# A nanobody against a DUF5666 domain-containing protein from Chloroflexota

Target, DUF5666 domain-containing protein: MALILFQFAVLSCAKAMTDSDLGIDRGLVSEVSALSLTTVNWFEIEAEAGTVIRFRAEGSLGEFTPSHLRQHMITGEPVLVSFVIRKGEKIAIEVEDSSLP

Starting nanobody, numbered sequentially along the chain: QVQLQESGGGLVQAGGSLRLSCAKSGRSSGRNIMGWFRQAPGKEREFVAAITGLGVLTNYADSVKGRFTILRDKGMNTAYLQMNSLEPEDTAVYYCAALEAGYTIGSGPFFWGQGTQVTVSS

Predicted complex (target, then binder):
């Protein structure tokens, strides 16, 4: 059936795209692990409904140093985290201050 | 709520170039992931390109790689789609999109603009 052959072709194209699924989460910083004063190892946010989401960092997150993330924990000001998924892990690409509604 | 306004569509000859703009306004939780989709007559809306809020990462559909570039003003709520080497098959309504928090490009949902027509003549 053409649908079956299409699924194989789509799977081949999708394989080229699956490791770069780009997403965004919002929440309150709840844990921070640092590699250095300027380098985040991983951090967690608490999203709505209390779900905890862990992100690994693979380099600089700009102005969001470990101390800046810990500041968000103290102030309760939420963050927006843009990420890619690799091998079931969310890798943070960008972190931003989140505007309140 | 987020509101999106596209501009820059029009008629262009094959091989030509066009730049689309999308201004995001309204209350938002920060600089959303922004992107472009397109829909040709009789076809489903398809992904074209996306860019993160600070522009660190871009993503493109295979059909437009090397020809289209998504850009974003630093610190601003405006995204652009630079379209070069246009082909008649690029003819479609182009929609600006902004991704809601808690979702991915593959899943949506998105906030949508009203669309802008791009027509590429042979």
């Amino acid at each position: 059936m053409a649908l079956i052959l299409f699924q194989f072709a789509v799977l081949s194209c999708a394989k080229a795209m699956t490791d770069s699924d780009l997403g965004i989460d919002r929440g309150l910083v709840s844990e921070v692990s640092a590699l250095s004063l300027t380098t985040v190892n991983w951090f967690e946010i608490e999203a709505e409904a209390g779900t905890v989401i862990r992100f690994r960092a693979e380099g600089s997150l700009g102005e969001f140093t470990p101390s800046h993330l810990r500041q968000h924990m103290i102030t309760g000001e939420p963050v927006l985290v843009s990420f890619v998924i690799r091998k079931g892990e969310k890798i943070a690409i960008e972190v931003e201050d989140s505007s309140l509604p | 709520q987020v509101q999106l306004q596209e501009s820059g569509g029009g008629l262009v000859q094959a091989g030509g170039s066009l730049r689309l703009s999308c201004a995001k306004s309204g209350r938002s939780s920060g600089r959303n992931i922004m992107g472009w989709f397109r829909q040709a007559p009789g076809k489903e809306r398809e992904f074209v390109a996306a860019i993160t809020g600070l522009g660190v990462l871009t993503n493109y559909a295979d059909s437009v790689k090397g020809r289209f570039t998504i850009l974003r003003d630093k610190g601003m709520n405006t995204a652009y789609l630079q379209m070069n080497s246009l082909e008649p098959e690029d003819t479609a309504v182009y929609y600006c999109a902004a991704l809601e928090a808690g979702y991915t490009i593959g899943s949506g949902p998105f906030f949508w603009g009203q669309g802008t027509q791009v027509t590429v003549s042979s």

Every structure here is a computed model, and every effect on binding is an estimate that has not been tested by experiment.

## 1. N59G, L99H and I105N

This candidate put three replacements into the reference, at this point the starting nanobody: N59G in CDR2, and L99H and I105N in CDR3. It was far less likely to bind, by the model, and the reference stayed as it was. In the reference, L99 packed on target G23 and I24, while I105 packed on target L22 and paired with it backbone to backbone. N59 only grazed target S20. The model could not place the altered nanobody dependably, so the new contacts cannot be read. Swapping two nonpolar side chains for polar ones probably hurt, but the three effects cannot be separated.

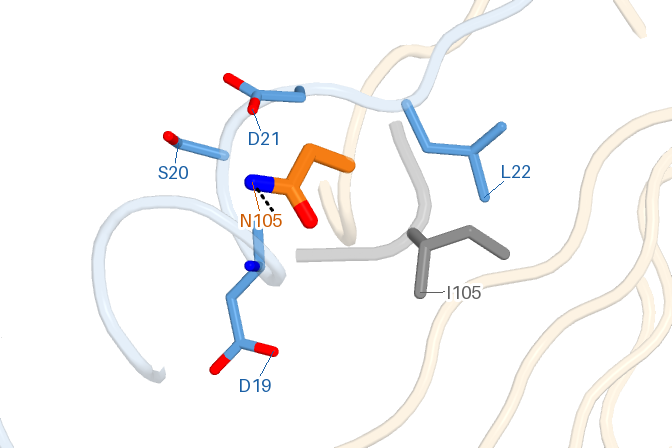
I105N in close-up near target D19, S20, D21 and L22, with the old side chain in gray, the new one in orange and the target's residues in blue. Each close-up shows one of several predicted models, with close polar atoms joined by dashes; some don't hold up in repeat predictions, and the text doesn't count them.

## 2. S29L and G53Q

Here the replacements were S29L in CDR1 and G53Q in CDR2. Predicted affinity was essentially unchanged, and neither was carried forward. S29 had made backbone hydrogen bonds to target S98 and S99, and L29 kept no lasting contact. G53 had offered only a backbone hydrogen bond to target E94. Q53 gave that up, but its side chain hydrogen-bonded to target S82 and E96 and lay against E96. Elsewhere, T52 lost its packing on E94 and L99 its packing on I24. The gains and losses may simply have offset each other.

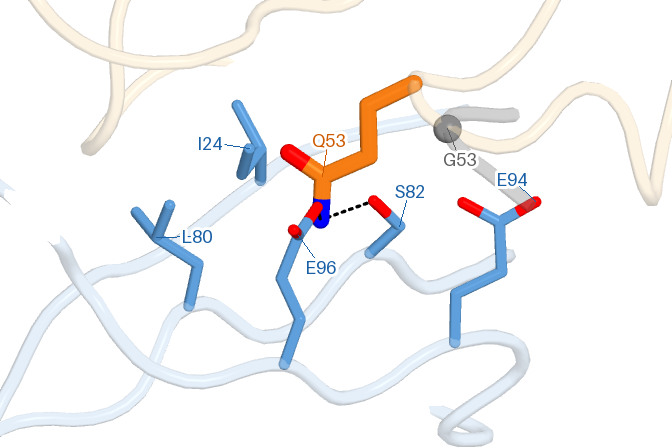
G53Q in close-up, with target I24, L80, S82, E94 and E96.

## 3. R27S

A single replacement, R27S in CDR1, was tested against the same reference. It was predicted to be tolerated, with no real change in binding, and the reference was kept. R27 had packed on target P101, and the shorter S27 reached nothing on the target. Because this edit stood alone, the result suggests that the P101 contact contributed little.

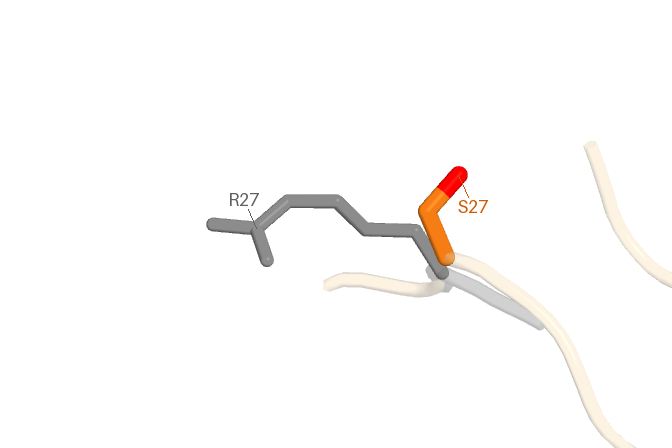
R27S in close-up, with the old binder laid onto the new pose and no target residue close enough to be drawn.

## 4. R31K and G53E

This candidate combined R31K in CDR1 with G53E in CDR2. The model expected it to bind about as well as the reference, which therefore stayed in place. R31 had formed a salt bridge with target E96. K31, also positively charged, kept that bridge, added packing on target L80 and hydrogen-bonded to the backbone of target D97. E53 lost the backbone hydrogen bond to E94 and brought a negative charge close to E96, which is negative too. That repulsion may have cancelled whatever the lysine gained.

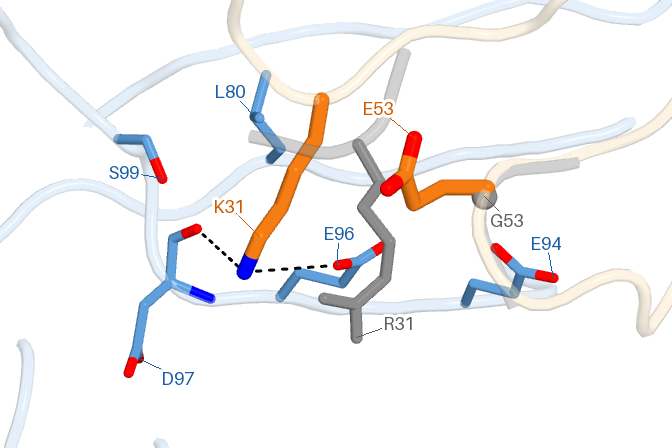
R31K and G53E in close-up, with target L80, E94, E96, D97 and S99.

## 5. G30M and L99Y

G30M in CDR1 was paired with L99Y in CDR3. The pair was predicted to bind worse, and neither replacement was kept. G30 had lightly touched target L80, D97 and S99, and L99 had packed on target G23 and I24. No trustworthy placement came out of the model, so the contacts of M30 and Y99 are unknown. Both replacements added bulk, which may have been hard to accommodate, though nothing here shows which one mattered more.

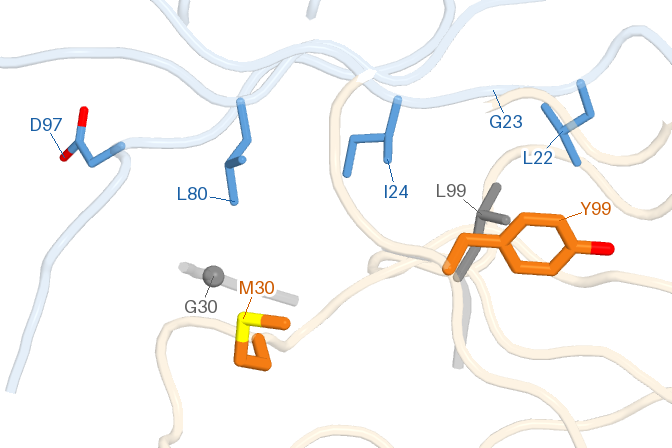
L99Y and G30M in close-up, with target L22, G23, I24, L80 and D97.

## 6. R27K, S29D and G106S

Three replacements came together: R27K and S29D in CDR1, and G106S in CDR3. Predicted affinity increased, and all three were carried into a new reference. K27 lost the packing on target P101. S29's backbone hydrogen bonds to S98 and S99 gave way to side-chain contacts from D29: a salt bridge with target R26, a hydrogen bond to S98, and packing on L80 and L100. S106 kept the backbone hydrogen bond that G106 had made to target D21 and added one from its side chain. N59 and I105 also gained hydrogen bonds, to S20 and D21. The opposite charges of D29 and R26 offer a likely reason, but the three edits were not tested apart.

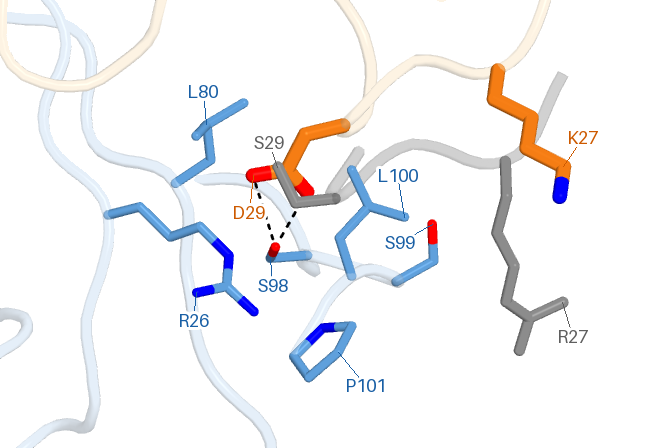
S29D and R27K in close-up, with target R26, L80, S98, S99, L100 and P101.

## 7. I33E and I105V

Against the updated reference, this candidate carried I33E in CDR1 and I105V in CDR3. The pair was predicted to be severely damaging, and the reference did not change. I33 had packed on target L22, G23 and I24. I105 had packed on L22 and made backbone hydrogen bonds to both L22 and D21. The model again gave no reliable placement. I105V is a mild change between nonpolar residues, whereas I33E sets a charge against a largely nonpolar patch, so E33 is the likelier culprit, though this is unproven.

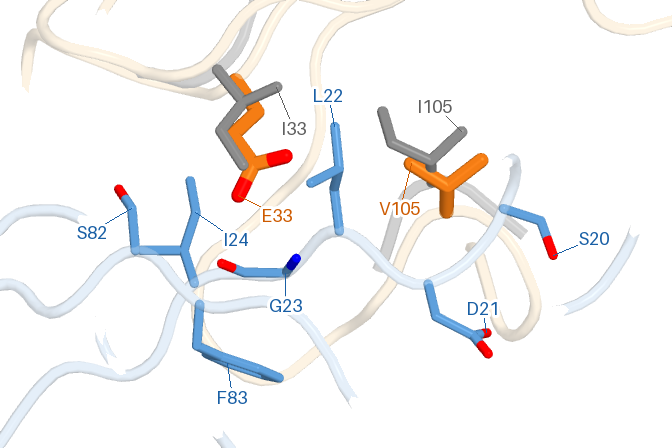
I33E and I105V in close-up, with target S20, D21, L22, G23, I24, S82 and F83.

## 8. V56R

V56R, in CDR2, was tested alone. Predicted affinity increased by a large margin, and R56 joined the reference. V56 had packed on target I93 and E94 and made a backbone hydrogen bond to E94. R56 kept that bond and the packing on E94, while its side chain hydrogen-bonded to the backbone of target S60 and I93. D29 gained hydrogen bonds to S99 and L100, L57 packed on V84, and L99 lost its packing on I24. The simplest inference is that a polar side chain can form hydrogen bonds here that valine cannot.

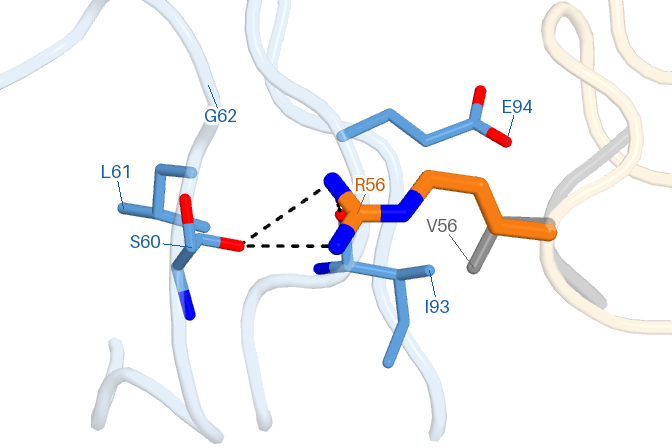
V56R in close-up, with target S60, L61, G62, I93 and E94.

## 9. G53Y and R56N

Both replacements, G53Y and R56N, were in CDR2. The candidate was far less likely to bind, by the model, and R56 and G53 stayed. Y53 kept the backbone hydrogen bond to target E94 and packed on E96. N56 still hydrogen-bonded to E94, now with its side chain as well, but lost R56's bonds to S60 and I93. The whole pose shifted, and D29 lost its salt bridge with target R26 and its contacts with S98. The bulk of Y53 may have forced the shift, but the pair leaves this unsettled.

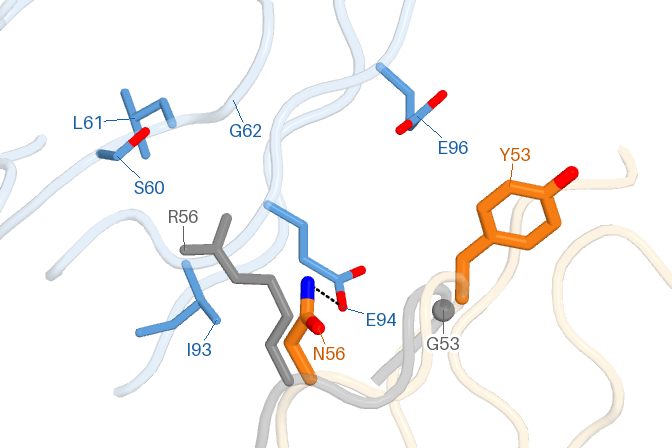
R56N and G53Y in close-up, with target S60, L61, G62, I93, E94 and E96.

## 10. R31Y and L57Y

This candidate placed a tyrosine in CDR1, R31Y, and another in CDR2, L57Y. It was predicted to bind better, and both tyrosines entered the reference. Y31 gave up every contact R31 had made with target E96, including the salt bridge. Y57 packed on the same target residues as L57: L22, V84 and I93. Nearby, N32 gained packing on I24 and a hydrogen bond to E96, and D29 gained a backbone hydrogen bond to R26, while D29, A101 and I105 each lost a contact. The aromatic ring of Y57 may suit its nonpolar neighbors, but the contacts do not settle the cause.

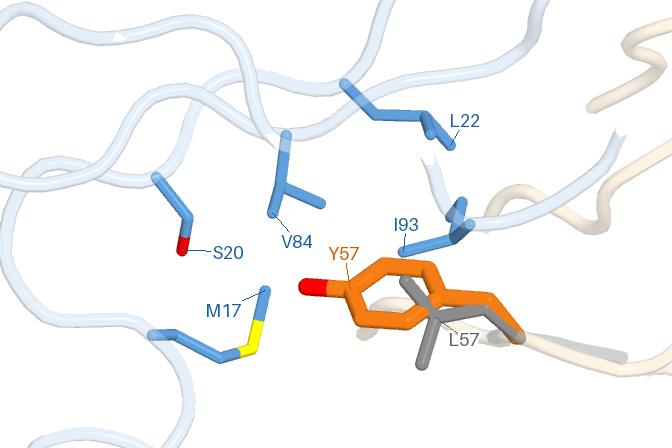
L57Y in close-up, with the old binder laid onto the new pose, near target M17, S20, L22, V84 and I93.

## 11. I33F and Y57F

I33F in CDR1 was combined with Y57F in CDR2. Predicted affinity decreased sharply, so I33 and Y57 remained. F57 packed on the same three target residues as Y57. F33, however, kept only L22 and lost G23 and I24. D29 also lost its hydrogen bond to S98, N32 its packing on I24, and T52 its packing on L22, while N59 gained contact with L22. Phenylalanine is larger than isoleucine and may not have fitted at position 33, though a share of the loss could belong to F57.

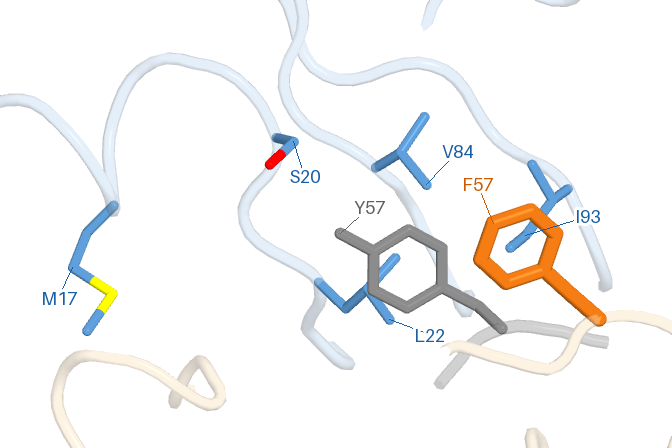
Y57F in close-up, with target M17, S20, L22, V84 and I93.

## 12. R56F, Y57W and N59H

Three CDR2 replacements were made at once: R56F, Y57W and N59H. Together they were predicted to be damaging, and none was adopted. Yet the contacts changed little. F56 kept the backbone hydrogen bond to target E94 and the packing on it. W57 still packed on L22, V84 and I93. H59 came just within reach of S20, and D29 gained packing on S99. These contacts do not explain the decline.

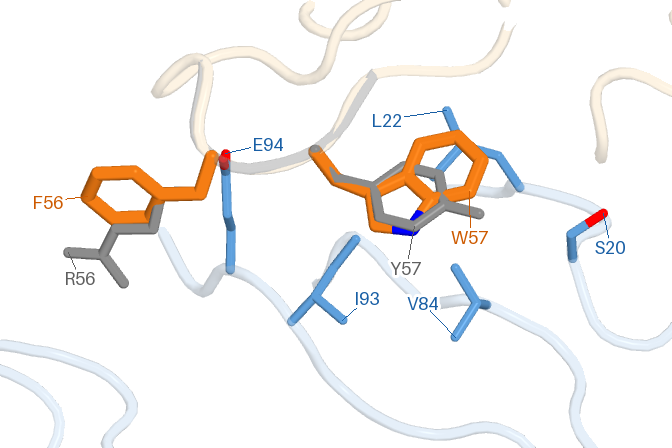
Y57W and R56F in close-up, with the old binder laid onto the new pose, near target S20, L22, V84, I93 and E94.

## 13. G53P

G53P, in CDR2, was the only replacement. By the model, it made binding far less likely, and G53 was retained. The backbone hydrogen bond from G53 to target E94 disappeared, although P53 packed on I24 and E96. D29 lost hydrogen bonds to R26 and S98, and L99 lost its packing on I24, while I105 gained a backbone hydrogen bond to D21. Proline's rigid ring restricts the backbone, which probably disturbed a position that works through its backbone.

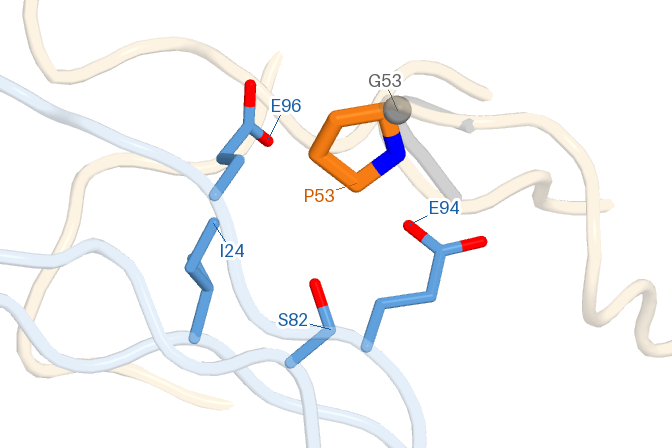
G53P in close-up, with target I24, S82, E94 and E96.

## 14. Y57V, L99H and S106P

The replacements were Y57V in CDR2, with L99H and S106P in CDR3. The combination was predicted to be severely damaging, and the reference held. Y57 had packed on target L22, V84 and I93, L99 on I24, and S106 had hydrogen-bonded to D21 through both backbone and side chain. The altered nanobody had no dependable modelled placement. Each edit removed something plausible: an aromatic ring, a nonpolar side chain and a hydroxyl group. Their shares of the loss cannot be told apart.

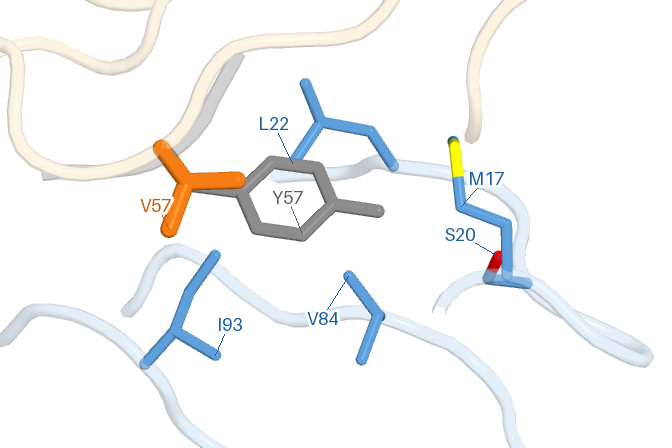
Y57V in close-up, with the variant laid onto the earlier design's pose, near target M17, S20, L22, V84 and I93.

## 15. R56T and P109G

R56T in CDR2 came with P109G near the end of CDR3. Predicted affinity increased, and both replacements went into the reference. By this stage R56 was making only a backbone hydrogen bond to target E94 and packing on it. T56 kept both and added a side-chain hydrogen bond to E94. Neither P109 nor G109 touched the target, and I105 regained a backbone hydrogen bond to D21. The compact, polar threonine is a reasonable explanation, but a contribution from G109 cannot be excluded.

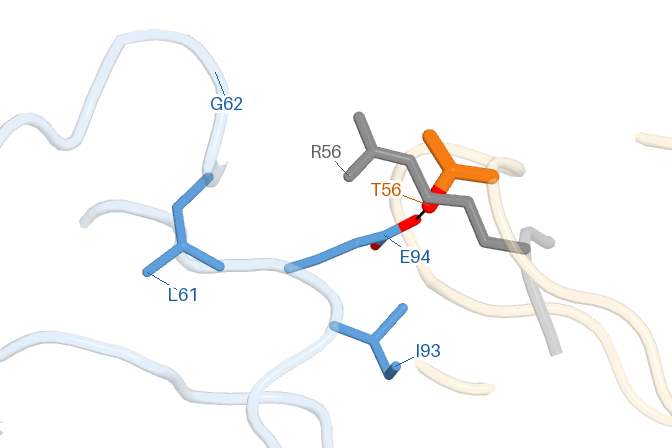
R56T in close-up, with target L61, G62, I93 and E94.

## 16. L54D and T104F

This candidate joined L54D in CDR2 to T104F in CDR3. It was predicted to bind far worse, leaving the reference intact. D54 kept its place against target E94 and E96, but set a negative charge beside two others. F104 lost T104's hydrogen bond to D21 and its packing on G23, gaining I85 instead. N32 exchanged packing on I24 for packing on E96, and I105 lost its hydrogen bond to D21. Repulsion at D54 is a likely factor, with F104 possibly adding to it.

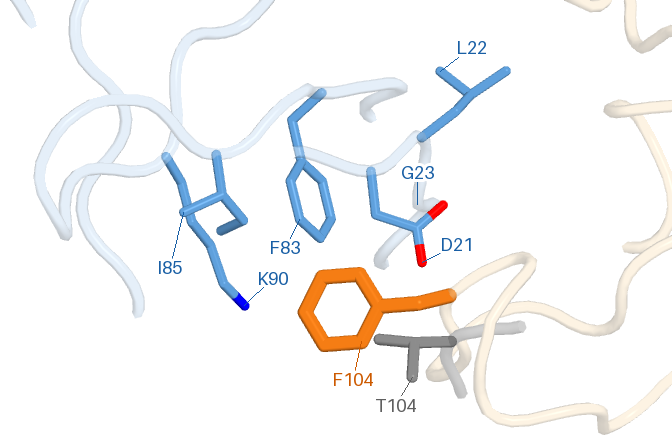
T104F in close-up, with target D21, L22, G23, F83, I85 and K90.

## 17. G30F and G53K

G30F in CDR1 was tried with G53K in CDR2. Predicted affinity decreased, and both glycines stayed. K53 looked promising on paper: it kept the backbone hydrogen bond to target E94 and formed a salt bridge with E96. F30 packed on target R26, but D29 lost its salt bridge and backbone hydrogen bond to that residue, and A101 lost contact with it too. The bulky F30 may have disrupted the pairing of D29 with R26.

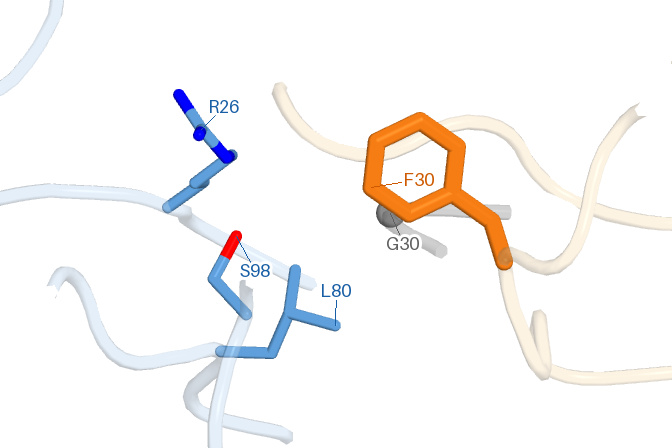
G30F in close-up, with target R26, L80 and S98.

## 18. G53M and T104R

G53M in CDR2 was matched with T104R in CDR3. The model judged this pair far less likely to bind, and the reference was unchanged. M53 kept the backbone hydrogen bond to target E94 and added packing on E96. R104 replaced T104's hydrogen bond to D21 with a salt bridge and also packed on I85, while I105 lost its hydrogen bond to D21. Arginine is much larger than threonine, so poor fit may have outweighed the favorable charge, though M53 could share the blame.

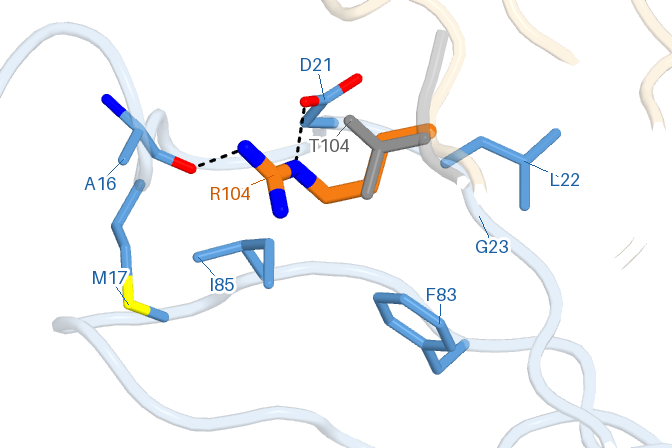
T104R in close-up, with target A16, M17, D21, L22, G23, F83 and I85.

## 19. L99K

L99K, in CDR3, was tested by itself. It was predicted to be severely damaging, and L99 was kept. L99 had packed on target I24, which K99 merely brushed, even though A101 moved into contact with I24. A charged side chain is a poor partner for nonpolar isoleucine, which probably accounts for the loss.

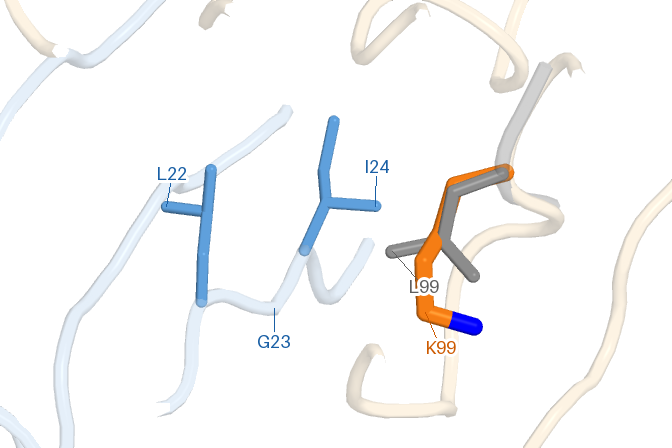
L99K in close-up, with target L22, G23 and I24.

## The best design

The best design overall was the reference set by R56T and P109G. Relative to the start it carries R27K, S29D, R31Y, V56T, L57Y, G106S and P109G, and it is predicted to bind far better.

Final nanobody: QVQLQESGGGLVQAGGSLRLSCAKSGKSDGYNIMGWFRQAPGKEREFVAAITGLGTYTNYADSVKGRFTILRDKGMNTAYLQMNSLEPEDTAVYYCAALEAGYTISSGGFFWGQGTQVTVSS

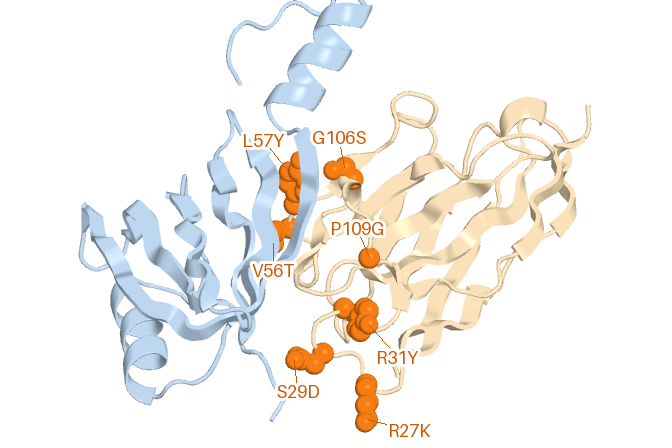
The whole final complex, with the target in pale blue, the binder in pale orange and the side chains that differ from the start as orange spheres.

## What this target wants from a binder

The predictions favor nonpolar side chains at 33, 99 and 105, facing target L22, G23 and I24. L99 has the firmest support, since lysine alone was severely damaging there. I33 and I105 were changed only in combinations, all of which failed.

Position 57 favors tyrosine against L22, V84 and I93. Position 56 favors a polar side chain beside E94: arginine alone brought a large gain over valine, and threonine later did better still, alongside P109G. At 29, aspartate suits target R26, and at 106, serine suits D21, though both arrived together with R27K.

G53 is best left as glycine. Proline alone was severely damaging, and no other replacement there was part of an improvement, even when it gained contact with E96. T104 also looks worth keeping, as both larger replacements appeared in failed pairs.

The predictions advise against negative charge near E94 and E96, and against bulk at position 30. They also caution against chasing salt bridges with the target's acidic residues: those formed by K53 and R104 came in losing pairs, and the one from R31 was given up in a winning one.